Researcher: A site made mostly of beta strands poses a chemical problem: a binder must cover nonpolar side chains without stranding the charges and backbone groups among them. Our target is large ribosomal subunit protein bL21 from candidate phyla bacteria, and the binder is a nanobody, numbered sequentially.

Target: MSKYAIIETGGKQYRVEEGQPVITERLPDSQAGSKVAFDRVLVIGAEGKTKIGQPYVKGAKVSGTVAAEFKGEKIKVFKYKRKTRQARRRGHRQIYTKTLIQEIRG

Starting nanobody: QWQLVESGGGLVQAGGSLRLSCTASGFDLSSYFAGWYRQTAGNEREWVAFIFVTGNTAYADSVKGRFTISRDNAKNTVYLQMNSLKPEDTAVYYCAAWPAYGWDDTHWGQGTPVTVSS

Computed backbone of the complex, before any changes:
């Protein structure tokens, strides 16, 4: 088990490790094969050492490659105040990005 | 029931080449992204190479230019061509596959040992 990081993107925090995928909410302007970098790194941990940002660890970067985008489970959208959108009863599915993490620098 | 089986490991002299194979059964590897890891005695398993569903690839810096990952979906198999081998490449090599979609678990093989003598 090598070093890990806690990154922030889209207002949420994710724990990442080199060589492992991470699933986040959709990353803007990315698609399968896109190279991505996460500059907002809150924590970098390695065996016996932890760097904690205030709020971000300066100079830190986590990089990876987008493996896929996918939709989550279907969620029915129910509108109590109006039942006028029968054509809109099809479910809503959150879009996620799966990214293979290649390097944690910092 | 799914399975990943690695083969092609063995003893080779420094500067030599080996080709590892990883064949999937019980699932269709074409909808997975796949990769190779290696582990030396007393150390954590480290990633070596990945191949994505789109066909693009990624390599760890320590093997870039020497190793090539590829796949043959018709044979449900992923390969690792290892050239210009060094004693530092001595490890047990593991195949892994992740589904492209969802949160499902990684599939791991049992590993194939590679020893590079100087």
């Amino acid at each position: 088990m090598s070093k890990y990081a806690i990154i922030e993107t889209g207002g949420k925090q994710y724990r990442v490790e080199e060589g492992q995928p991470v699933i986040t909410e959709r990353l803007p302007d990315s698609q399968a094969g896109s190279k991505v970098a996460f500059d907002r790194v809150l924590v970098i941990g390695a065996e016996g050492k932890t760097k904690i940002g205030q709020p971000y660890v300066k100079g830190a970067k986590v990089s990876g490659t987008v493996a896929a985008e996918f939709k989550g489970e279907k969620i029915k959208v129910f509108k109590y105040k109006r039942k006028t959108r029968q054509a809109r009863r099809r479910g809503h599915r959150q879009i996620y990005t799966k990214t293979l993490i290649q390097e944690i620098r910092g | 029931q799914w399975q990943l089986v690695e083969s092609g490991g063995g003893l080779v002299q420094a500067g030599g080449s080996l080709r590892l194979s990883c064949t999937a059964s019980g699932f269709d590897l074409s909808s997975y992204f796949a990769g190779w890891y290696r582990q030396t005695a007393g150390n954590e398993r480290e990633w070596v190479a990945f191949i994505f569903v789109t066909g693009n690839t990624a390599y760890a810096d320590s093997v870039k230019g020497r190793f090539t990952i590829s796949r043959d979906n018709a044979k449900n198999t992923v390969y690792l061509q290892m050239n210009s081998l060094k004693p530092e490449d001595t490890a047990v090599y593991y195949c892994a596959a992740w589904p492209a979609y969802g949160w499902d678990d990684t599939h791991w093989g049992q590993g194939t040992p590679v020893t590079v003598s100087s």

Modeller: Every structure and effect here is predicted by computation, not measured.

Researcher: The nanobody's Gly102, in CDR3, hydrogen-bonds through its backbone to target Lys98. What does Gly102Arg do?

Modeller: Computed binding goes down. The bond survives, but binder Tyr101 loses target Phe70. A positive charge near Lys98 may be unfavorable.

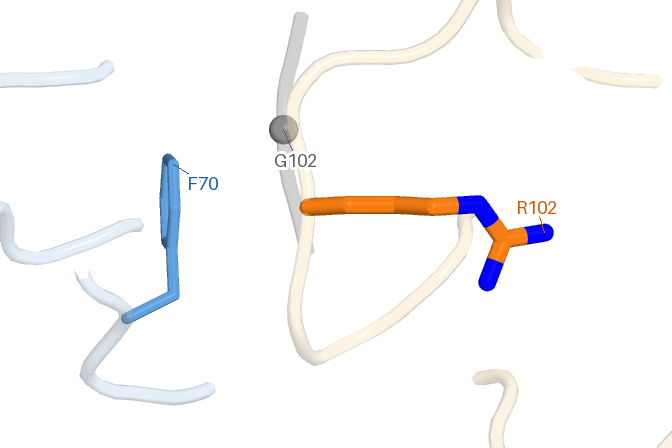
Gly102Arg near target Phe70, with the old side chain gray, the new one orange and target residues blue. Dashes in these pictures mark polar contacts in a single prediction; the text goes by what most predictions agree on, which may be fewer bonds.

Researcher: Next door, Trp103 lies against target Ile23, Phe70 and Tyr96. What about Trp103Ala?

Modeller: The modelled interaction gets much weaker. Alanine only grazes Ile23, probably leaving this hydrophobic patch uncovered.

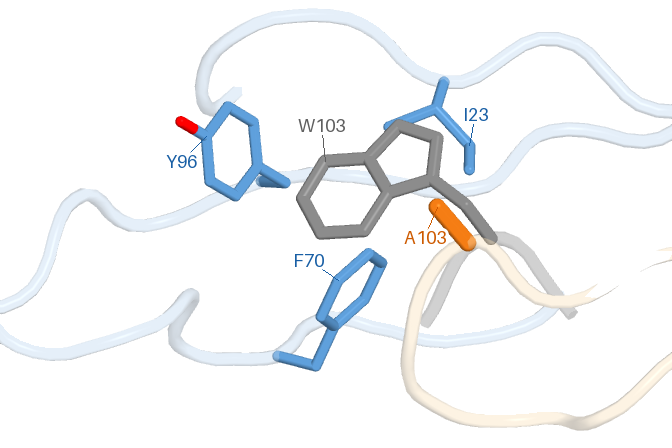
Trp103Ala with target Ile23, Phe70 and Tyr96.

Researcher: And Gly102Glu, at the glycine bonded to target Lys98?

Modeller: Predicted binding is essentially unchanged, so glycine stays. The backbone bond persists and binder Tyr101 again loses target Phe70, so that loss alone is unlikely to explain arginine's penalty.

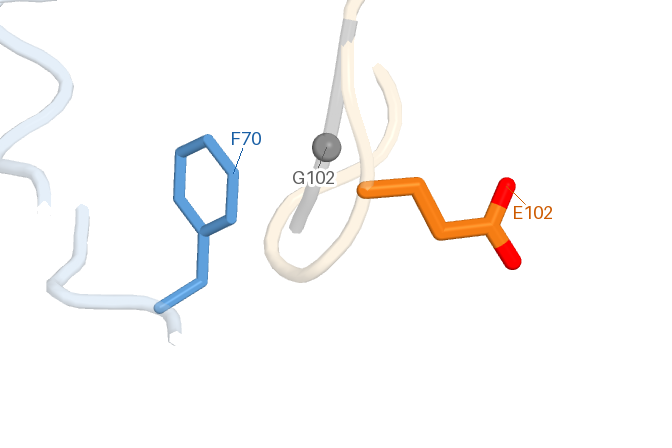
Gly102Glu with target Phe70.

Researcher: Phe50, in CDR2, rests on target Gly19 and Leu100. How does Phe50Tyr fare?

Modeller: It underperforms in silico. Tyrosine keeps both contacts and hydrogen-bonds to Gly19's backbone, but binder Phe33 loses target Pro21. The new bond may not repay desolvating the hydroxyl and disturbing nearby packing.

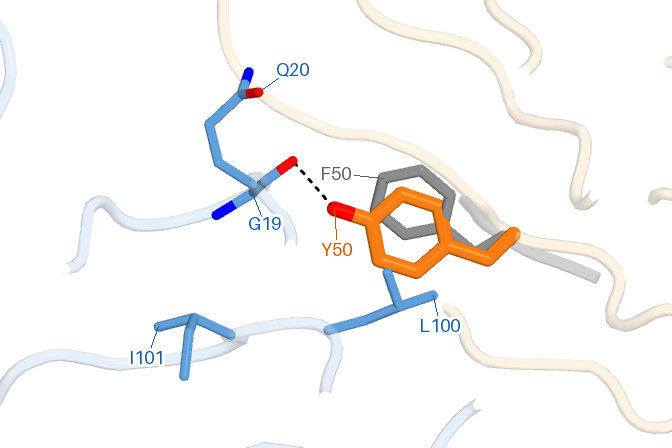
Phe50Tyr with target Gly19, Gln20, Leu100 and Ile101.

Researcher: What if Phe50Ile puts an aliphatic side chain there?

Modeller: Predicted binding is reduced. Isoleucine reaches target Leu100 but not Gly19, suggesting that a flat ring fits better. Phenylalanine stays.

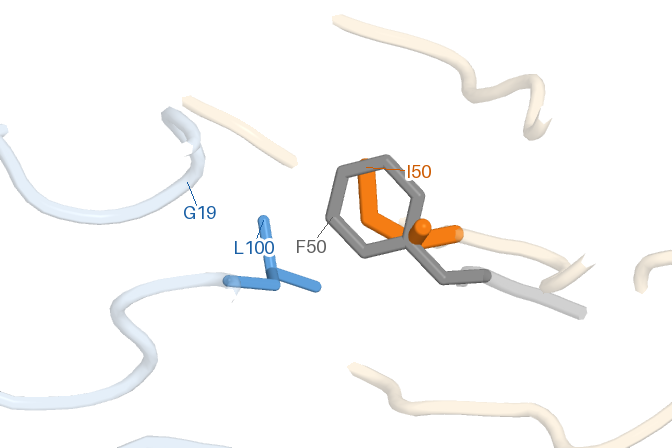
Phe50Ile with target Gly19 and Leu100.

Researcher: One variant combines Thr54Asn in CDR2 with Trp98Tyr, Gly102Ala and Trp103Phe in CDR3. On the target, the old residues respectively brush Ala32, contact Pro21, bond to Lys98 and cover the Phe70 patch. What happens?

Modeller: Computed binding goes up, and this becomes the working design. Each replacement keeps its predecessor's contacts, so these don't explain the gain, and no single mutation can take the credit.

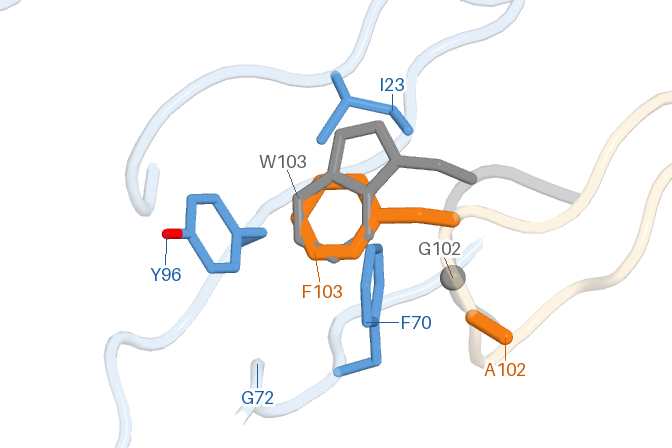
Trp103Phe and Gly102Ala with target Ile23, Phe70, Gly72 and Tyr96.

Researcher: Binder Phe103 now covers target Ile23, Phe70 and Tyr96. What does Phe103Asp do?

Modeller: It is predicted to be strongly deleterious, and the nanobody can no longer be placed reliably. A carboxylate would probably shed water on this patch with little compensation.

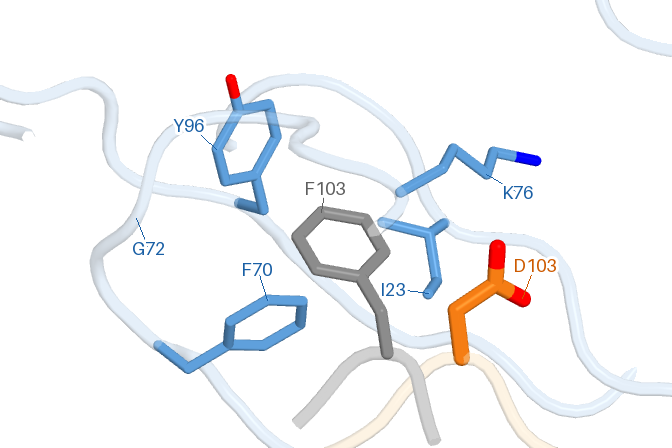
Phe103Asp with target Ile23, Phe70, Gly72, Lys76 and Tyr96.

Researcher: Ala100, in CDR3, lightly touches target Ala68, Phe70 and Lys98. And Ala100Asp?

Modeller: Computed binding falls steeply, leaving no trustworthy arrangement of the complex. Despite the nearby lysine, there may be too little room or water for aspartate.

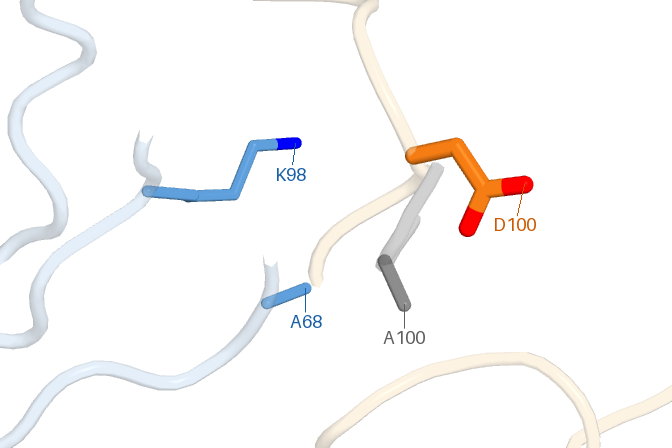
Ala100Asp laid onto the earlier design's pose, with target Ala68 and Lys98.

Researcher: The backbone of CDR3's Pro99 also bonds to target Lys98. How does Pro99Asn compare?

Modeller: Predicted binding is improved, and asparagine joins the working design. It makes the same backbone bond, so the contacts offer no explanation. Perhaps releasing proline's constraint lets the loop settle better.

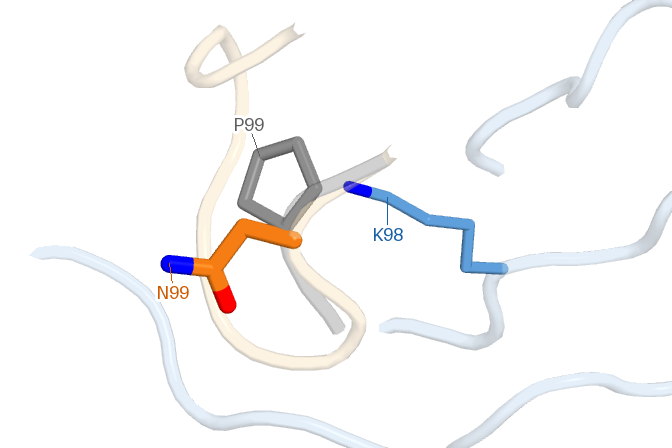
Pro99Asn with target Lys98.

Researcher: Phe33, in CDR1, meets target Pro21, Ala67, Lys98 and Leu100. What about Phe33Leu?

Modeller: It is predicted to be about neutral and isn't kept. Leucine retains only Leu100, so the ring's other contacts may contribute little.

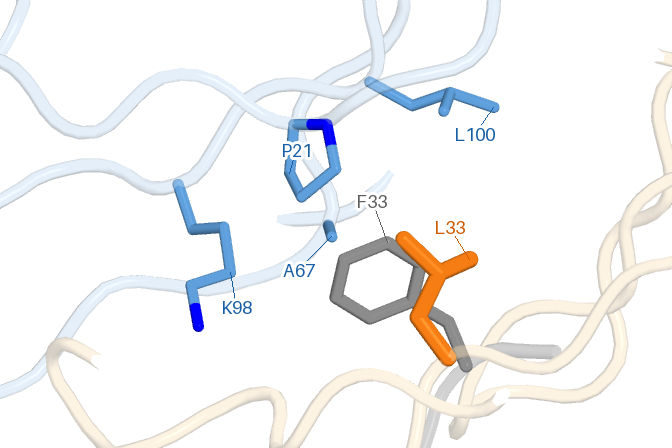
Phe33Leu with target Pro21, Ala67, Lys98 and Leu100.

Researcher: Take Phe33Tyr, Asn56Tyr, Ala102Thr and Phe103Tyr together. Phe33 has those same contacts, CDR2's Asn56 grazes target Gly33, Ala102 bonds to target Lys98, and Phe103 covers its patch plus target Gly72.

Modeller: The modelled interaction gets far weaker, with no dependable placement. Added hydroxyls and bulk could be hard to accommodate, but the mutations' effects can't be separated.

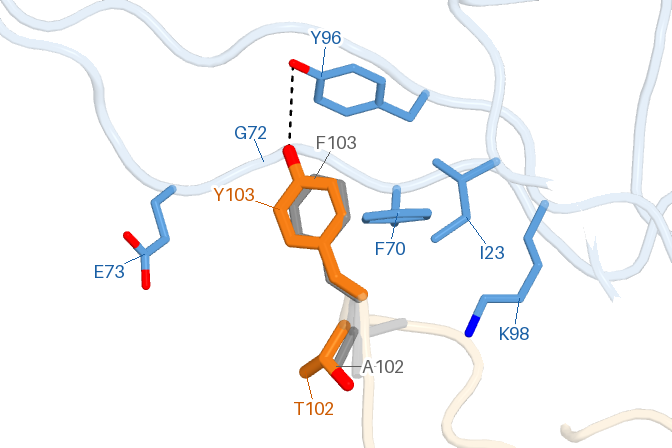
Phe103Tyr and Ala102Thr with target Ile23, Phe70, Tyr96 and Lys98.

Researcher: Tyr101, in CDR3, leans on target Ala68 and Phe70. What does Tyr101Leu do?

Modeller: Computed binding goes down. Leucine merely skims target Glu69 and Phe70, probably lacking the ring's reach and broad face.

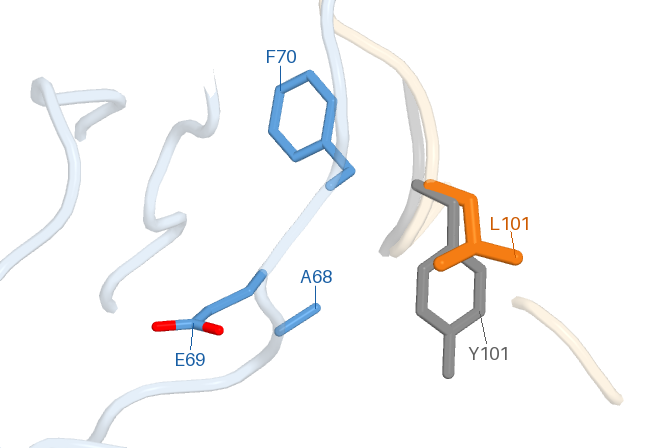
Tyr101Leu with target Ala68, Glu69 and Phe70.

Researcher: Binder Tyr98 sits against target Pro21. And Tyr98Leu?

Modeller: Predicted binding is greatly reduced. Leucine still contacts Pro21, while binder Phe33 no longer does. Aromatic faces pair well with proline rings, which may explain why both tryptophan and tyrosine serve here.

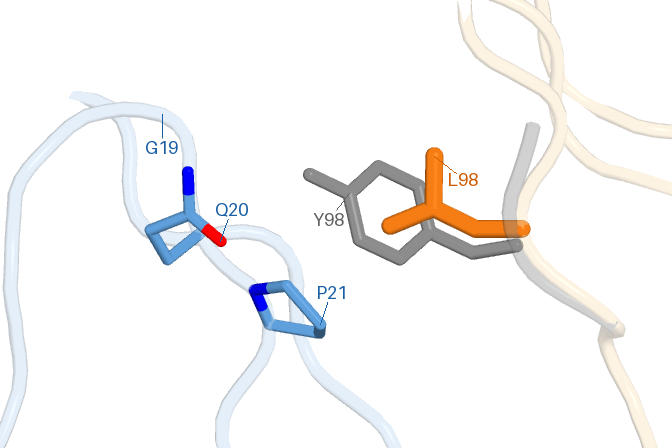
Tyr98Leu with target Gly19, Gln20 and Pro21.

Researcher: What about Ala102Gln, where the binder's backbone bonds to target Lys98?

Modeller: Computed binding holds about level, and alanine stays. Glutamine keeps the bond, consistent with a contact that needs no particular side chain.

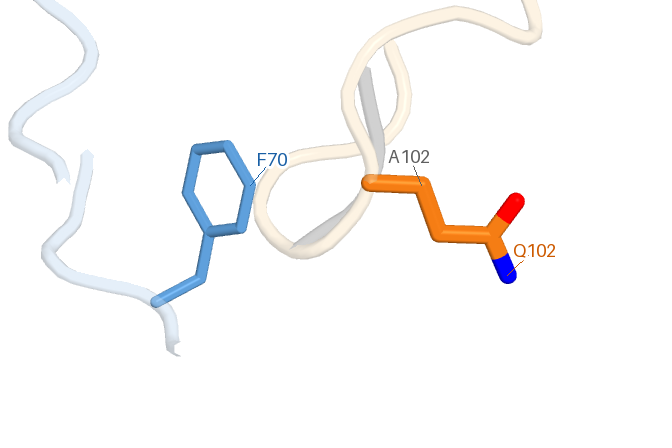
Ala102Gln with target Phe70.

Researcher: Ala58, in CDR2, only just reaches target Gln102. How does Ala58Val fare?

Modeller: It outperforms the working design in silico and is carried forward. Valine nestles against Gln102, although binder Phe50 loses target Gly19. The extra methyl groups plausibly fill a gap.

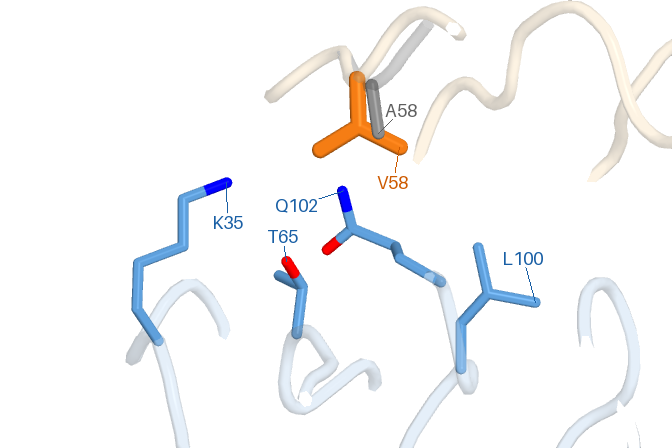
Ala58Val with target Lys35, Thr65, Leu100 and Gln102.

Researcher: With valine in place, binder Phe33 touches target Pro21, Ala67 and Lys98. What does Phe33Leu do now?

Modeller: Predicted binding is about unchanged, and phenylalanine is retained. Leucine contacts target Leu100, while binder Phe50 regains target Gly19 and binder Phe52 picks up target Val66. These neighbors may compensate.

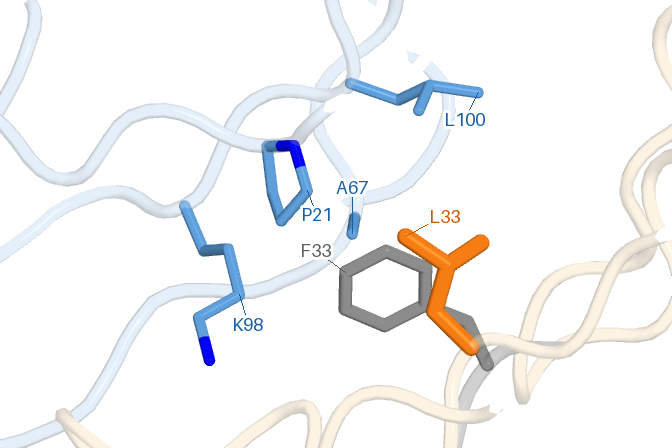
Phe33Leu with target Pro21, Ala67, Lys98 and Leu100.

Researcher: Back at binder Ala100, which brushes target Ala68, Phe70 and Lys98, what about Ala100Arg?

Modeller: It underperforms badly in silico, and the complex's geometry becomes uncertain. Since aspartate also fares poorly, size or charge burial is a likelier cause than the charge's sign.

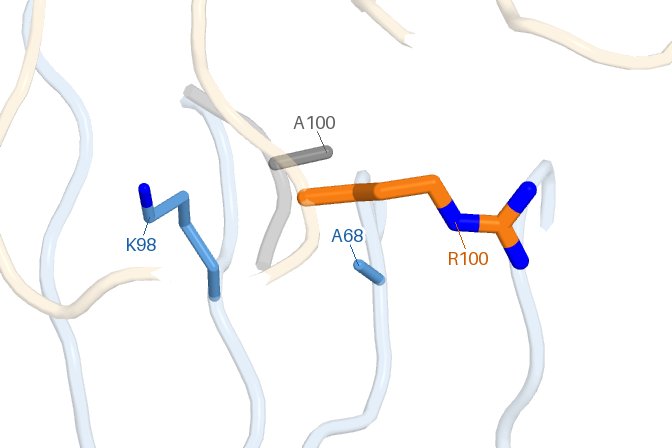
Ala100Arg with target Ala68 and Lys98.

Researcher: Binder Phe103 spans target Ile23, Phe70, Gly72 and Tyr96. And Phe103Pro?

Modeller: The modelled interaction is about as strong, and phenylalanine stays. Proline keeps only Phe70, and the binder's framework Glu44 loses its bond to target Ser2's backbone. The contacts don't explain this tolerance. Perhaps proline's nonpolar ring and rigidity supply something alanine can't.

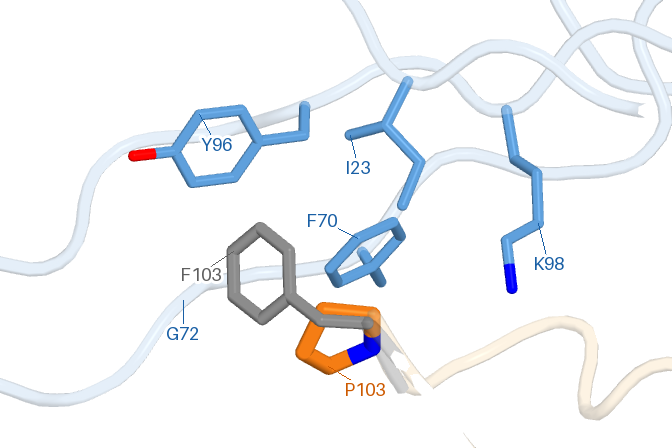
Phe103Pro with target Ile23, Phe70, Gly72, Tyr96 and Lys98.

Researcher: Consider Asn54Thr, Asn56Ser, Asn99Arg and Phe103Glu together. Beforehand, Asn54 grazes target Ala32 and Gly33, Asn56 grazes that glycine too, Asn99 bonds to target Lys98, and Phe103 covers its patch.

Modeller: Computed binding drops sharply. Thr54 still brushes Ala32, Ser56 makes no lasting contact, Arg99 keeps the backbone bond, and Glu103 touches only target Phe70. A carboxylate on that patch is a plausible cause, echoing Phe103Asp, but this variant doesn't isolate it.

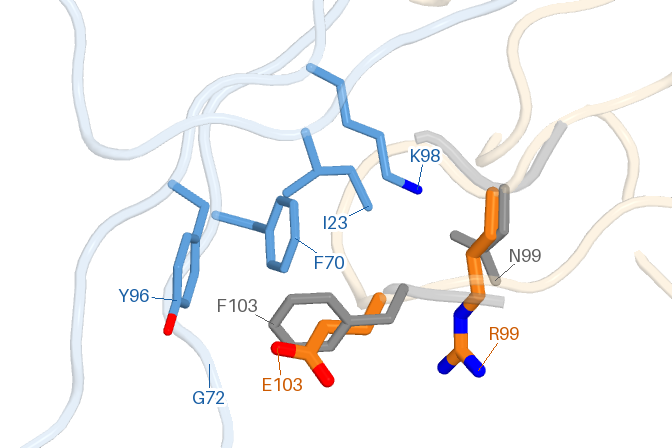
Phe103Glu and Asn99Arg with target Ile23, Phe70, Tyr96 and Lys98.

Researcher: Which design comes out best overall?

Modeller: The one carrying Thr54Asn, Ala58Val, Trp98Tyr, Pro99Asn, Gly102Ala and Trp103Phe. Its predicted binding is much improved over the start, and its interface is modelled with confidence.

Its sequence: QWQLVESGGGLVQAGGSLRLSCTASGFDLSSYFAGWYRQTAGNEREWVAFIFVNGNTVYADSVKGRFTISRDNAKNTVYLQMNSLKPEDTAVYYCAAYNAYAFDDTHWGQGTPVTVSS

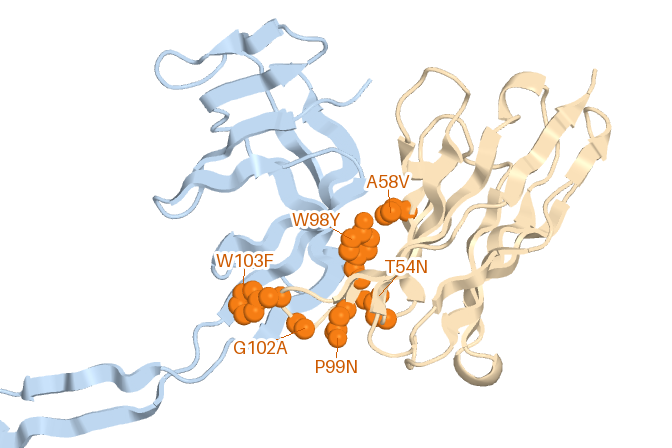
The final complex, with the target pale blue, the binder pale orange and side chains that differ from the start as orange spheres.

Researcher: So what does this target want from a binder?

Modeller: The predictions favor nonpolar cover combined with backbone hydrogen bonds. In CDR3, that means aromatic residues at 98, against target Pro21, and at 101, against target Ala68 and Phe70. Binder position 103 suits a nonpolar ring on the Phe70 patch, with proline doing about as well as phenylalanine. Binder positions 99 and 102 offer their backbones to target Lys98; asparagine is preferred to proline at 99, while 102 accepts several side chains.

In CDR2, they favor phenylalanine at 50 against target Leu100 and valine at 58 against target Gln102, while CDR1's position 33 takes phenylalanine or leucine. The binder's Phe52 and framework Tyr37, Glu44 and Trp47 also make contacts, though no variant probes them. The predictions argue against bulky or charged replacements for binder Ala100, alanine or acids at 103, arginine at 102, leucine at 98 or 101, and tyrosine or isoleucine at 50.